# Antibody variants against a Wallemia RlpA-like protein

Our target is the RlpA-like protein double-psi beta-barrel domain-containing protein from Wallemia.

Target sequence: MFYKSIVVAAIASMVAAAPTQTGAPAAKRSADSYGNQATWYNAETGNRGACGQYLSNDDRFVAVGFGSPIPCGQWMGFNVNGVTSYGYVADKCAACANNHYDMSEALFTDLGSMPQGVLNDVWAWQLD

Starting antibody Fv, with its heavy chain (HC) and light chain (LC) each numbered sequentially: VH: QVQLQESGPGLVKPSQTLSLTCSFSGFSSSSRSYSDGWIRQPSGKGLEWLAYIEPDGDTDYNPSLKSRLTISKDTSKNQVSLKITSVTAADTAVYFCARKTSTGLHYWGQGTLVTVSS VL: DIQMTQSTSSLSASVGDRVTITCRASQRINNYVAWYQQKPGKAVKLLIYYSLVLASGVPSRFSGSGSGTDYTLTISSLQQEDFATYFCQQNYDTHLTFGQGTKLEIK

Here is the predicted structure of the unmutated complex.
Amino acid sequence: MFYKSIVVAAIASMVAAAPTQTGAPAAKRSADSYGNQATWYNAETGNRGACGQYLSNDDRFVAVGFGSPIPCGQWMGFNVNGVTSYGYVADKCAACANNHYDMSEALFTDLGSMPQGVLNDVWAWQLD
Amino acid sequence: QVQLQESGPGLVKPSQTLSLTCSFSGFSSSSRSYSDGWIRQPSGKGLEWLAYIEPDGDTDYNPSLKSRLTISKDTSKNQVSLKITSVTAADTAVYFCARKTSTGLHYWGQGTLVTVSS
Amino acid sequence: DIQMTQSTSSLSASVGDRVTITCRASQRINNYVAWYQQKPGKAVKLLIYYSLVLASGVPSRFSGSGSGTDYTLTISSLQQEDFATYFCQQNYDTHLTFGQGTKLEIK
């Protein structure tokens, strides 16, 4: 099993925006992809999301495309211009290609401002 | 700003029913996106989960206390209530209401002390 | 029920110290751990969820780590406002359980 994410600890040490973990094993990362697009949506519909849970705009999660291989509940990391935040797959997005992440308001605002509407050059990975 | 406020009797006699109410304010979508519930803390002790109620009305109770607990909500008043029947001195605690999502208990009240004493 | 154990009930430290608080689950919980800060008379504050994700508005001196059954909360440089009681909590199943708490006191 090859884990490219082990090099991430060195990258995190060289990136001033994210603190490195100390003392305990860091969560492994895998499936790095670059050049992704992020948008945001209002997830507070009164109905459960596609992954079965009620969703709050204050929580950090994403909707992925129906064709995405990324499963419900998968925690992911996202980096935009040196800023890192985390969210889990909680919903599906019919309009999303596999390189498009439709984010909760809280997750999107960690990475950019809501008036931007779209973030480009999003670096994404999966946490184990 | 968002606020949770507990309201309770302060003092309750043994064998009576303890009734608590939590009022929510400052939330734009009220209770549609949260499970709401109650946690208590006896003096000098840890936190004990009591009950949650989901947006659709489904309830979940601490199994060790379930026979004595009833949680309900009144969406028109933005309130969640807890009843504990047949109280004893062991039910003396600070009672917190809280709002949770799938990731954690994001909003808590300041707590209200309830003392069970004859 | 999943039991959460904080083996240290109190810990003395000075401003500027690095502090580590530990929590052990009775079974594997796949990083579904939250950490809370409690001060007398104040609302409890969520610090960390999913073992490592900082909640909104939490200072970066707080961090979390761990896997399997063993989890830690670390404060990298203790501030005066950090003297409080800290609880871990599992969010792995619907029957929420908390650690007993670790009280962080001024030395």
């Amino acid at each position: 099993m090859f884990y490219k994410s082990i090099v991430v600890a060195a990258i995190a040490s060289m990136v001033a925006a994210a603190p490195t973990q100390t003392g305990a094993p860091a969560a492994k990362r895998s499936a790095d992809s670059y050049g992704n697009q992020a948008t945001w949506y209002n997830a507070e519909t009164g109905n459960r999301g596609a992954c079965g849970q009620y969703l709050s705009n204050d929580d950090r999660f994403v909707a992925v495309g129906f064709g995405s291989p990324i499963p419900c509940g998968q925690w992911m990391g996202f980096n935009v211009n040196g800023v890192t935040s985390y969210g889990y797959v909680a919903d599906k997005c019919a309009a999303c290609a596999n390189n498009h992440y439709d984010m909760s308001e809280a997750l999107f605002t960690d990475l950019g401002s809501m008036p931007q509407g779209v973030l480009n050059d999003v670096w994404a990975w999966q946490l184990d | 700003q968002v606020q949770l406020q507990e309201s309770g009797p302060g003092l309750v006699k043994p064998s009576q029913t303890l009734s608590l109410t939590c009022s929510f304010s400052g939330f734009s979508s009220s209770s549609r996106s949260y499970s709401d519930g109650w946690i208590r803390q006896p003096s000098g002790k840890g936190l004990e989960w009591l009950a949650y109620i989901e947006p659709d009305g489904d309830t979940d109770y601490n199994p060790s206390l379930k026979s004595r607990l009833t949680i309900s909500k009144d969406t028109s008043k933005n309130q969640v209530s807890l009843k504990i029947t047949s109280v004893t001195a062991a039910d003396t605690a600070v009672y917190f209401c809280a709002r949770k999502t799938s990731t954690g208990l994001h909003y808590w009240g300041q707590g209200t002390l309830v003392t069970v004493s004859s | 029920d999943i039991q959460m154990t904080q083996s240290t009930s109190s810990l003395s430290a000075s401003v500027g110290d690095r502090v580590t608080i530990t929590c052990r689950a009775s079974q594997r919980i796949n990083n579904y751990v939250a950490w809370y800060q409690q001060k007398p008379g104040k609302a409890v504050k969520l610090l960390i969820y999913y073992s490592l994700v900082l909640a909104s508005g939490v200072p970066s001196r707080f961090s979390g780590s761990g896997s399997g059954t063993d989890y830690t909360l670390t404060i990298s440089s203790l501030q005066q406002e950090d003297f409080a009681t800290y609880f871990c909590q599992q969010n792995y199943d619907t029957h929420l359980t908390f650690g007993q708490g670790t009280k962080l006191e001024i030395k």

Every structure and every effect on binding described here is a computed prediction rather than a measurement.

## Around target Y54 and W75

We begin with HC D56W in CDR-H2 and LC Y50V in CDR-L2, and predicted affinity decreases sharply. In the starting design, HC D56 forms a salt bridge with target R48 and both hydrogen-bonds to and rests against target Y54, while LC Y50 leans on target W75. The variant cannot be placed reliably on the target. Losing either the charge or the aromatic ring could plausibly be responsible. The starting design remains the incumbent, our best so far.

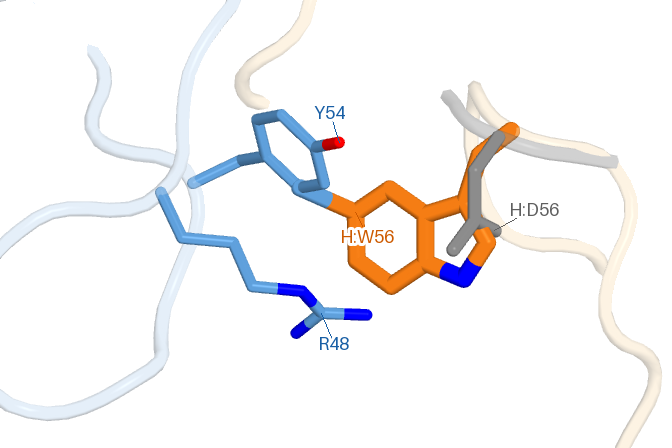
HC D56W beside target R48 and Y54, with the old side chain in gray, the new one in orange and target residues in blue. The close-ups each come from a single predicted structure, whose polar contacts are dashed; only those that persist from model to model count as bonds in the text.

Next comes HC R32Q in CDR-H1, which leaves predicted affinity about the same. The arginine only grazes target T45, G46 and Y54, and in a shifted pose the glutamine still brushes G46 and Y54. The positive charge seems to contribute little here, and we keep the incumbent.

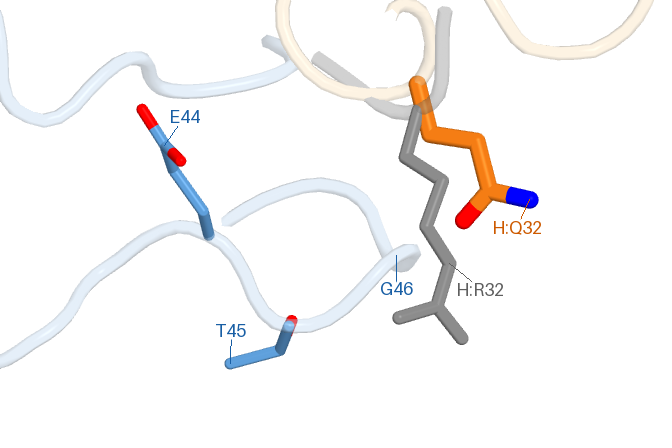
HC R32Q, shown with target E44, T45 and G46.

## CDR-H3 and the CDR1 loops

Now take HC S102F in CDR-H3 with LC N31R in CDR-L1. The pair is predicted to strengthen binding. HC S102 hydrogen-bonds to target Y88, whereas the phenylalanine lays a broad nonpolar surface against target Q53 and Y88. LC N31 has no stable partner, but the longer, positive arginine reaches target D128 for a salt bridge. The pose also moves, and we cannot divide the credit between the mutations. Both go into the new incumbent.

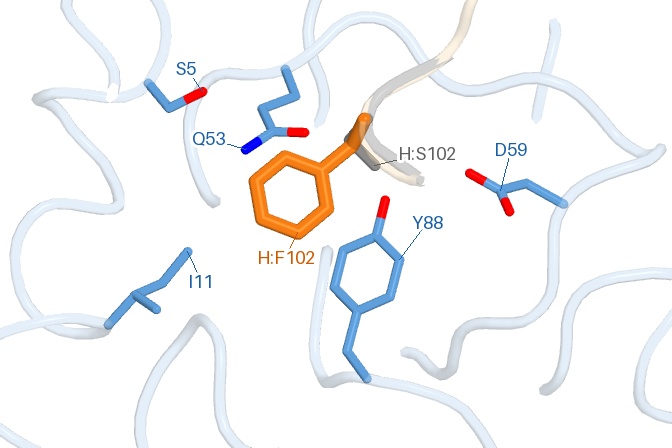
HC S102F with target S5, I11, Q53, D59 and Y88, the old binder superimposed on the new pose.

With HC S33P in CDR-H1 and LC R28K in CDR-L1, predicted affinity decreases. HC S33 sits against target E44 and S56 and hydrogen-bonds to the backbone of target L55. Proline touches the same residues but has no hydroxyl for that bond. LC position 28 has no lasting contact either way. As the pose shifts, LC R31 gains a hydrogen bond to the target D128 backbone, but HC R32 leaves target G46, and LC Y32 and S56 lose their bonds to target W75 and R60, respectively. We keep neither mutation.

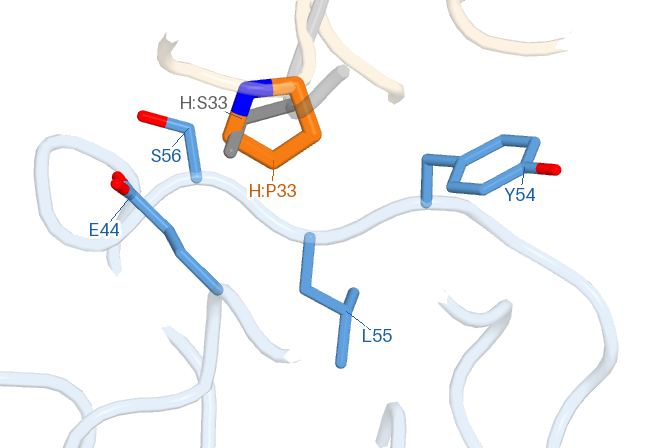
HC S33P among target E44, Y54, L55 and S56.

## The LC loops at target W75 and Y86

LC Y50V and LC V53I both lie in CDR-L2, and together they are predicted to weaken binding greatly. In the incumbent, LC Y50 lies against target W75 and LC V53 against target Y86. The variant has no dependable pose from which to read new contacts. Two designs containing LC Y50V have now fared very poorly, suggesting that a small valine cannot replace the ring beside the tryptophan, although neither tests it alone. The incumbent stands.

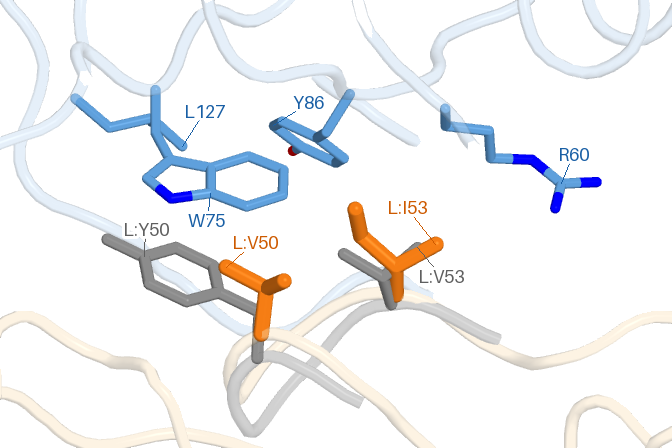
LC Y50V and V53I with target R60, W75, Y86 and L127.

When we combine LC L52V in CDR-L2 with LC D93Q in CDR-L3, predicted affinity decreases. The leucine rests on Y86, in a strand of the target, and the shorter valine no longer holds that contact. LC position 93 has no regular partner before or after. The pose changes too, and LC Y32 loses its hydrogen bond to target W75. Lost reach toward Y86 is a likely explanation, and we set both mutations aside.

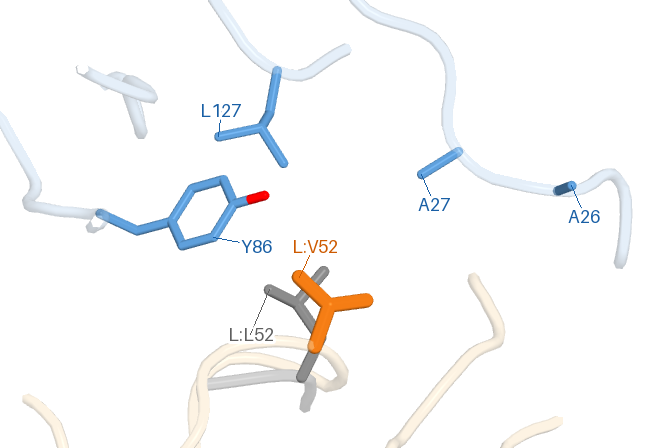
LC L52V near target A26, A27, Y86 and L127.

In CDR-L1, LC R31N and LC Y32N make no appreciable difference to predicted affinity. The salt bridge from LC R31 to target D128 fades to a light touch. LC Y32 contacts target I11 and hydrogen-bonds to target W75, and its replacement does neither. Elsewhere, HC D56 regains a hydrogen bond to target Y54. These CDR-L1 contacts appear dispensable, which points toward HC F102 as the main source of the earlier gain. The incumbent is unchanged.

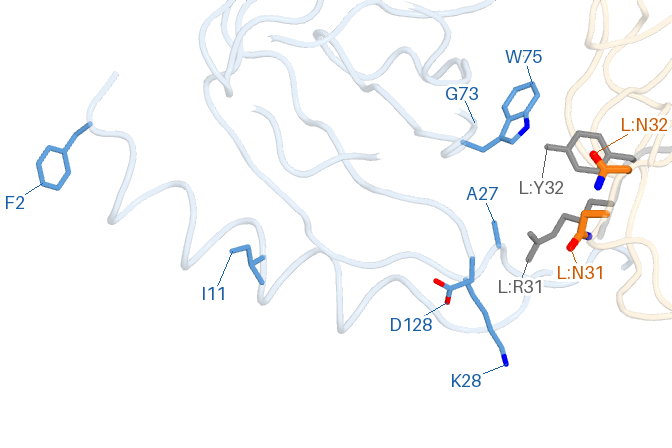
LC R31N and Y32N with nearby target residues, including I11, W75 and D128.

## Target Y88, D128 and E44

We return to CDR-H3 for HC F102I, which on its own is predicted to weaken binding. Like phenylalanine, isoleucine contacts target Q53 and Y88, and in the altered pose its backbone even adds a hydrogen bond to target D59. The contacts alone therefore do not explain the loss. Perhaps a flat ring fits this surface better than a branched aliphatic group. We keep the phenylalanine.

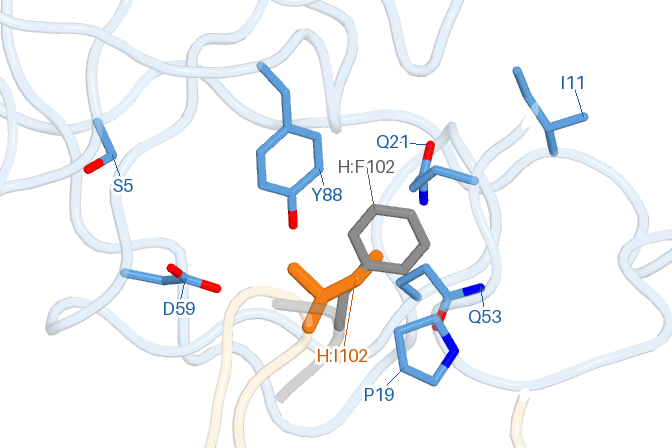
HC F102I and its target surroundings, including Q53, D59 and Y88.

The next design pairs LC R31H in CDR-L1 with LC N91T in CDR-L3, and predicted affinity holds roughly steady. Histidine only skims target D128, where arginine makes a salt bridge, and neither residue at LC position 91 engages the target consistently. The pose moves, and LC Y32 and S56 lose their hydrogen bonds to target W75 and R60. Again the salt bridge seems to matter little, possibly because water competes for both charges. Neither mutation is retained.

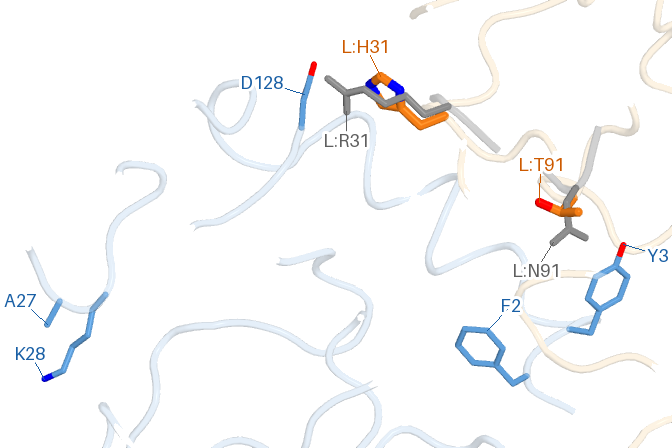
LC R31H and N91T with target F2, Y3, A27, K28 and D128.

HC S33T, in CDR-H1, has essentially no effect on predicted binding. Threonine sits against target E44, L55 and S56, but lacks the serine's hydrogen bond to the L55 backbone. In the shifted pose, HC D56 gains a hydrogen bond to target Y54, while HC R32 leaves target G46 and LC Y32 loses its bond to target W75. Notice that threonine and proline give up the same backbone bond, so that loss alone probably does not explain the proline design. We stay with serine.

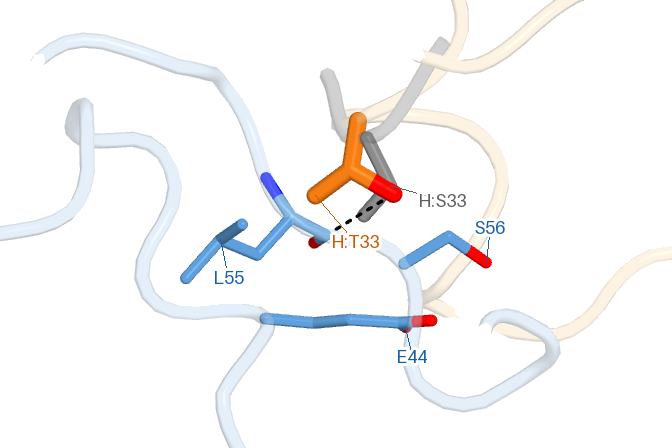
HC S33T beside target E44, L55 and S56.

## CDR-L2 at target Y86

Now consider LC L52K in CDR-L2. Predicted affinity decreases steeply. Leucine provides a nonpolar contact with target Y86, but with lysine the antibody's placement is too uncertain to describe. A reasonable inference is that this patch poorly accommodates a charged group, which is costly to remove from water. The incumbent stays.

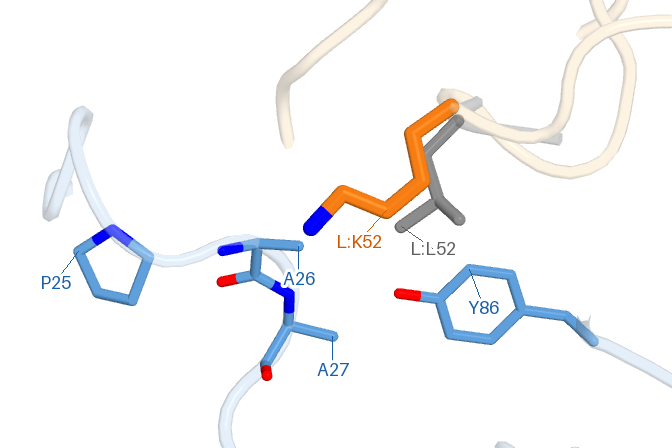
LC L52K with target P25, A26, A27 and Y86, the variant superimposed on the earlier design's pose.

At the same position, LC L52F is predicted to strengthen binding. Phenylalanine keeps the leucine's contact with target Y86 and also reaches target P25. As the pose adjusts, HC Y107 settles against target D58, and the LC L54 backbone gains hydrogen bonds to target Q21 and R60. Taken with valine and lysine, this suggests a site that prefers a large, nonpolar side chain. LC F52 goes into the new incumbent.

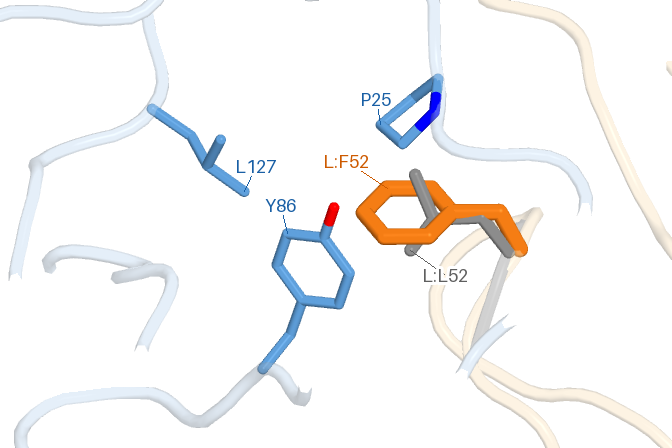
LC L52F with target P25, Y86 and L127, the old binder superimposed on the new pose.

## CDR-L1 and the HC loops

With LC R31K and LC Y32M in CDR-L1, predicted affinity barely moves. Lysine keeps the positive charge but not the salt bridge, only brushing target A27 and D128. Methionine gives up the tyrosine's hydrogen bond to target W75. HC Y107 also loses its packing against target D58, and the backbones of LC L54 and S60 lose bonds to target Q21 and T22. These two CDR-L1 positions again look tolerant, and we keep the incumbent.

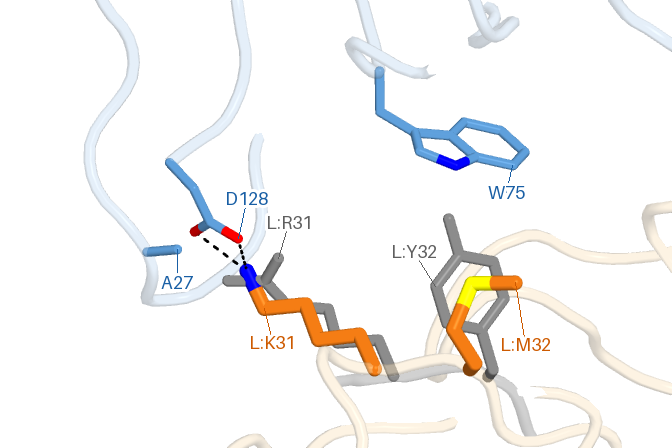
LC R31K and Y32M near target A27, W75 and D128.

HC P55I in CDR-H2 and HC F102K in CDR-H3 are together predicted to weaken binding. Isoleucine rests on target Y54, as proline does. Lysine keeps the phenylalanine's contact with target Y88 but loses Q53. The salt bridge between HC E54 and target R48 disappears, as do the backbone bonds from LC L54 and S60 to target Q21 and T22. The cause could be the missing ring, a CDR-H2 no longer braced by proline, or both. Neither mutation is carried forward.

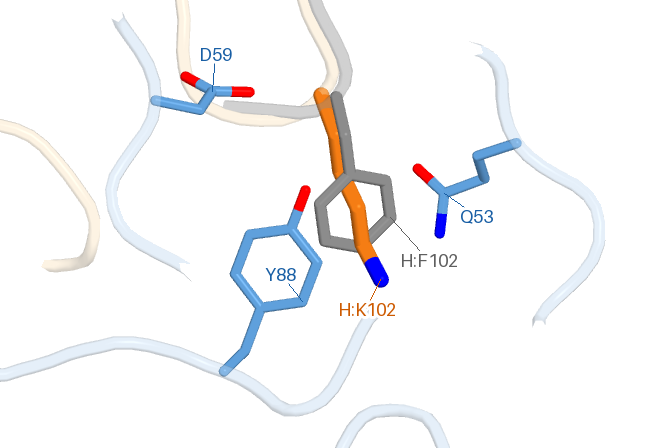
HC F102K with target Q53, D59 and Y88.

We turn to HC S29G in CDR-H1 with LC N30D in CDR-L1, and predicted affinity increases. The serine hydrogen-bonds to target E44, which glycine merely grazes, and LC position 30 has no persistent contact as either asparagine or aspartate. So the contacts do not account for the gain. Glycine might let its loop relax, or the added negative charge might act indirectly, but we cannot separate the two. This design becomes the incumbent.

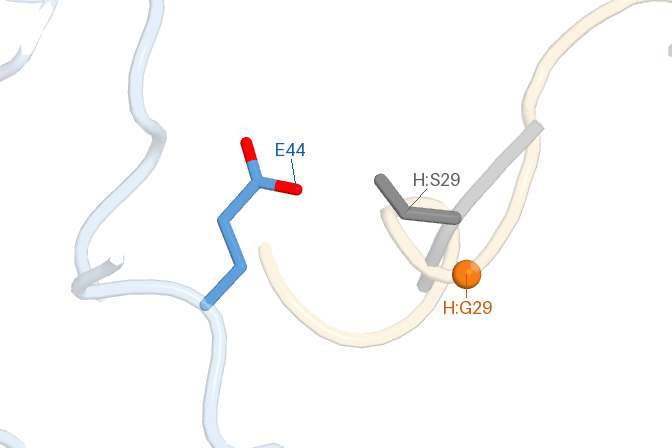
HC S29G beside target E44.

Combining HC F102N in CDR-H3 with LC L54V in CDR-L2 leaves predicted affinity about level. Asparagine still sits against target Q53, and trades the ring's packing on target Y88 for hydrogen bonds to Y88 and the target Y54 backbone. Its own backbone bonds to target D59. LC V54 preserves the backbone bonds to target Q21 and R60 and adds packing against Q21. Elsewhere, HC T101 meets target S56 as HC S33 leaves it, and LC F52 reaches target L127. Polar bonds may compensate for the ring, though the valine could also contribute. The incumbent stands.

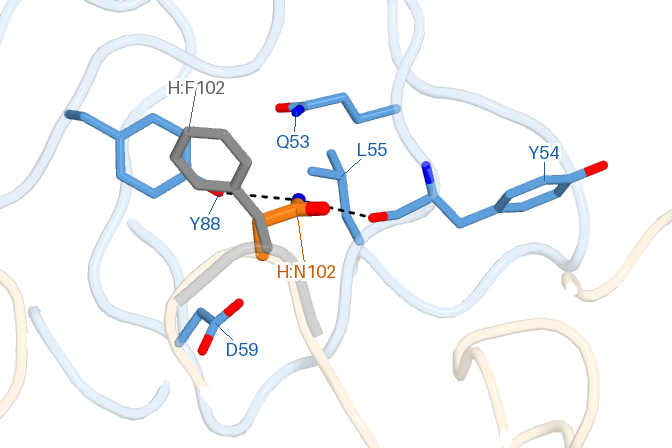
HC F102N among target Q53, Y54, L55, D59 and Y88.

## The interface as a whole

The best design overall carries HC S29G and S102F with LC N30D, N31R and L52F, and its predicted affinity is far higher than that of the starting design.

Final sequence: VH: QVQLQESGPGLVKPSQTLSLTCSFSGFSGSSRSYSDGWIRQPSGKGLEWLAYIEPDGDTDYNPSLKSRLTISKDTSKNQVSLKITSVTAADTAVYFCARKTFTGLHYWGQGTLVTVSS VL: DIQMTQSTSSLSASVGDRVTITCRASQRIDRYVAWYQQKPGKAVKLLIYYSFVLASGVPSRFSGSGSGTDYTLTISSLQQEDFATYFCQQNYDTHLTFGQGTKLEIK

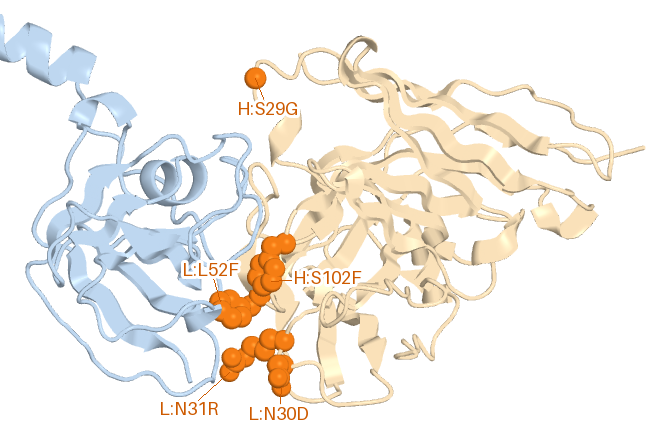
The final complex, with the target in pale blue, the binder in pale orange and side chains that differ from the start as orange spheres.

What does this target want from a binder? The predictions favor aromatic side chains against the aromatic residues of its strands. The clearest cases are phenylalanine at LC position 52, against target Y86 and P25, and at HC position 102, against target Y88 and Q53, where a hydrogen-bonding asparagine may also serve. Tyrosine at LC position 50, beside target W75, looks worth keeping too.

Around these rings, the best model holds a polar network. HC E54 and D56 pair their negative charges with target R48, while HC Y34, T101, T103, H106 and Y107 supply hydrogen bonds to the target loop bearing S56, D58 and D59, although most of these positions are untested. There appears to be more freedom at HC position 32 and LC positions 31 and 32, and either serine or threonine suits HC position 33. HC G29 and LC D30 are favored as a pair, for reasons that remain unclear.

The predictions argue against lysine at LC position 52 and isoleucine at HC position 102. On the less direct evidence of paired mutations, they also discourage shrinking LC position 50 or 52 to valine, placing proline at HC position 33, replacing HC D56 with tryptophan, and combining HC P55I with F102K.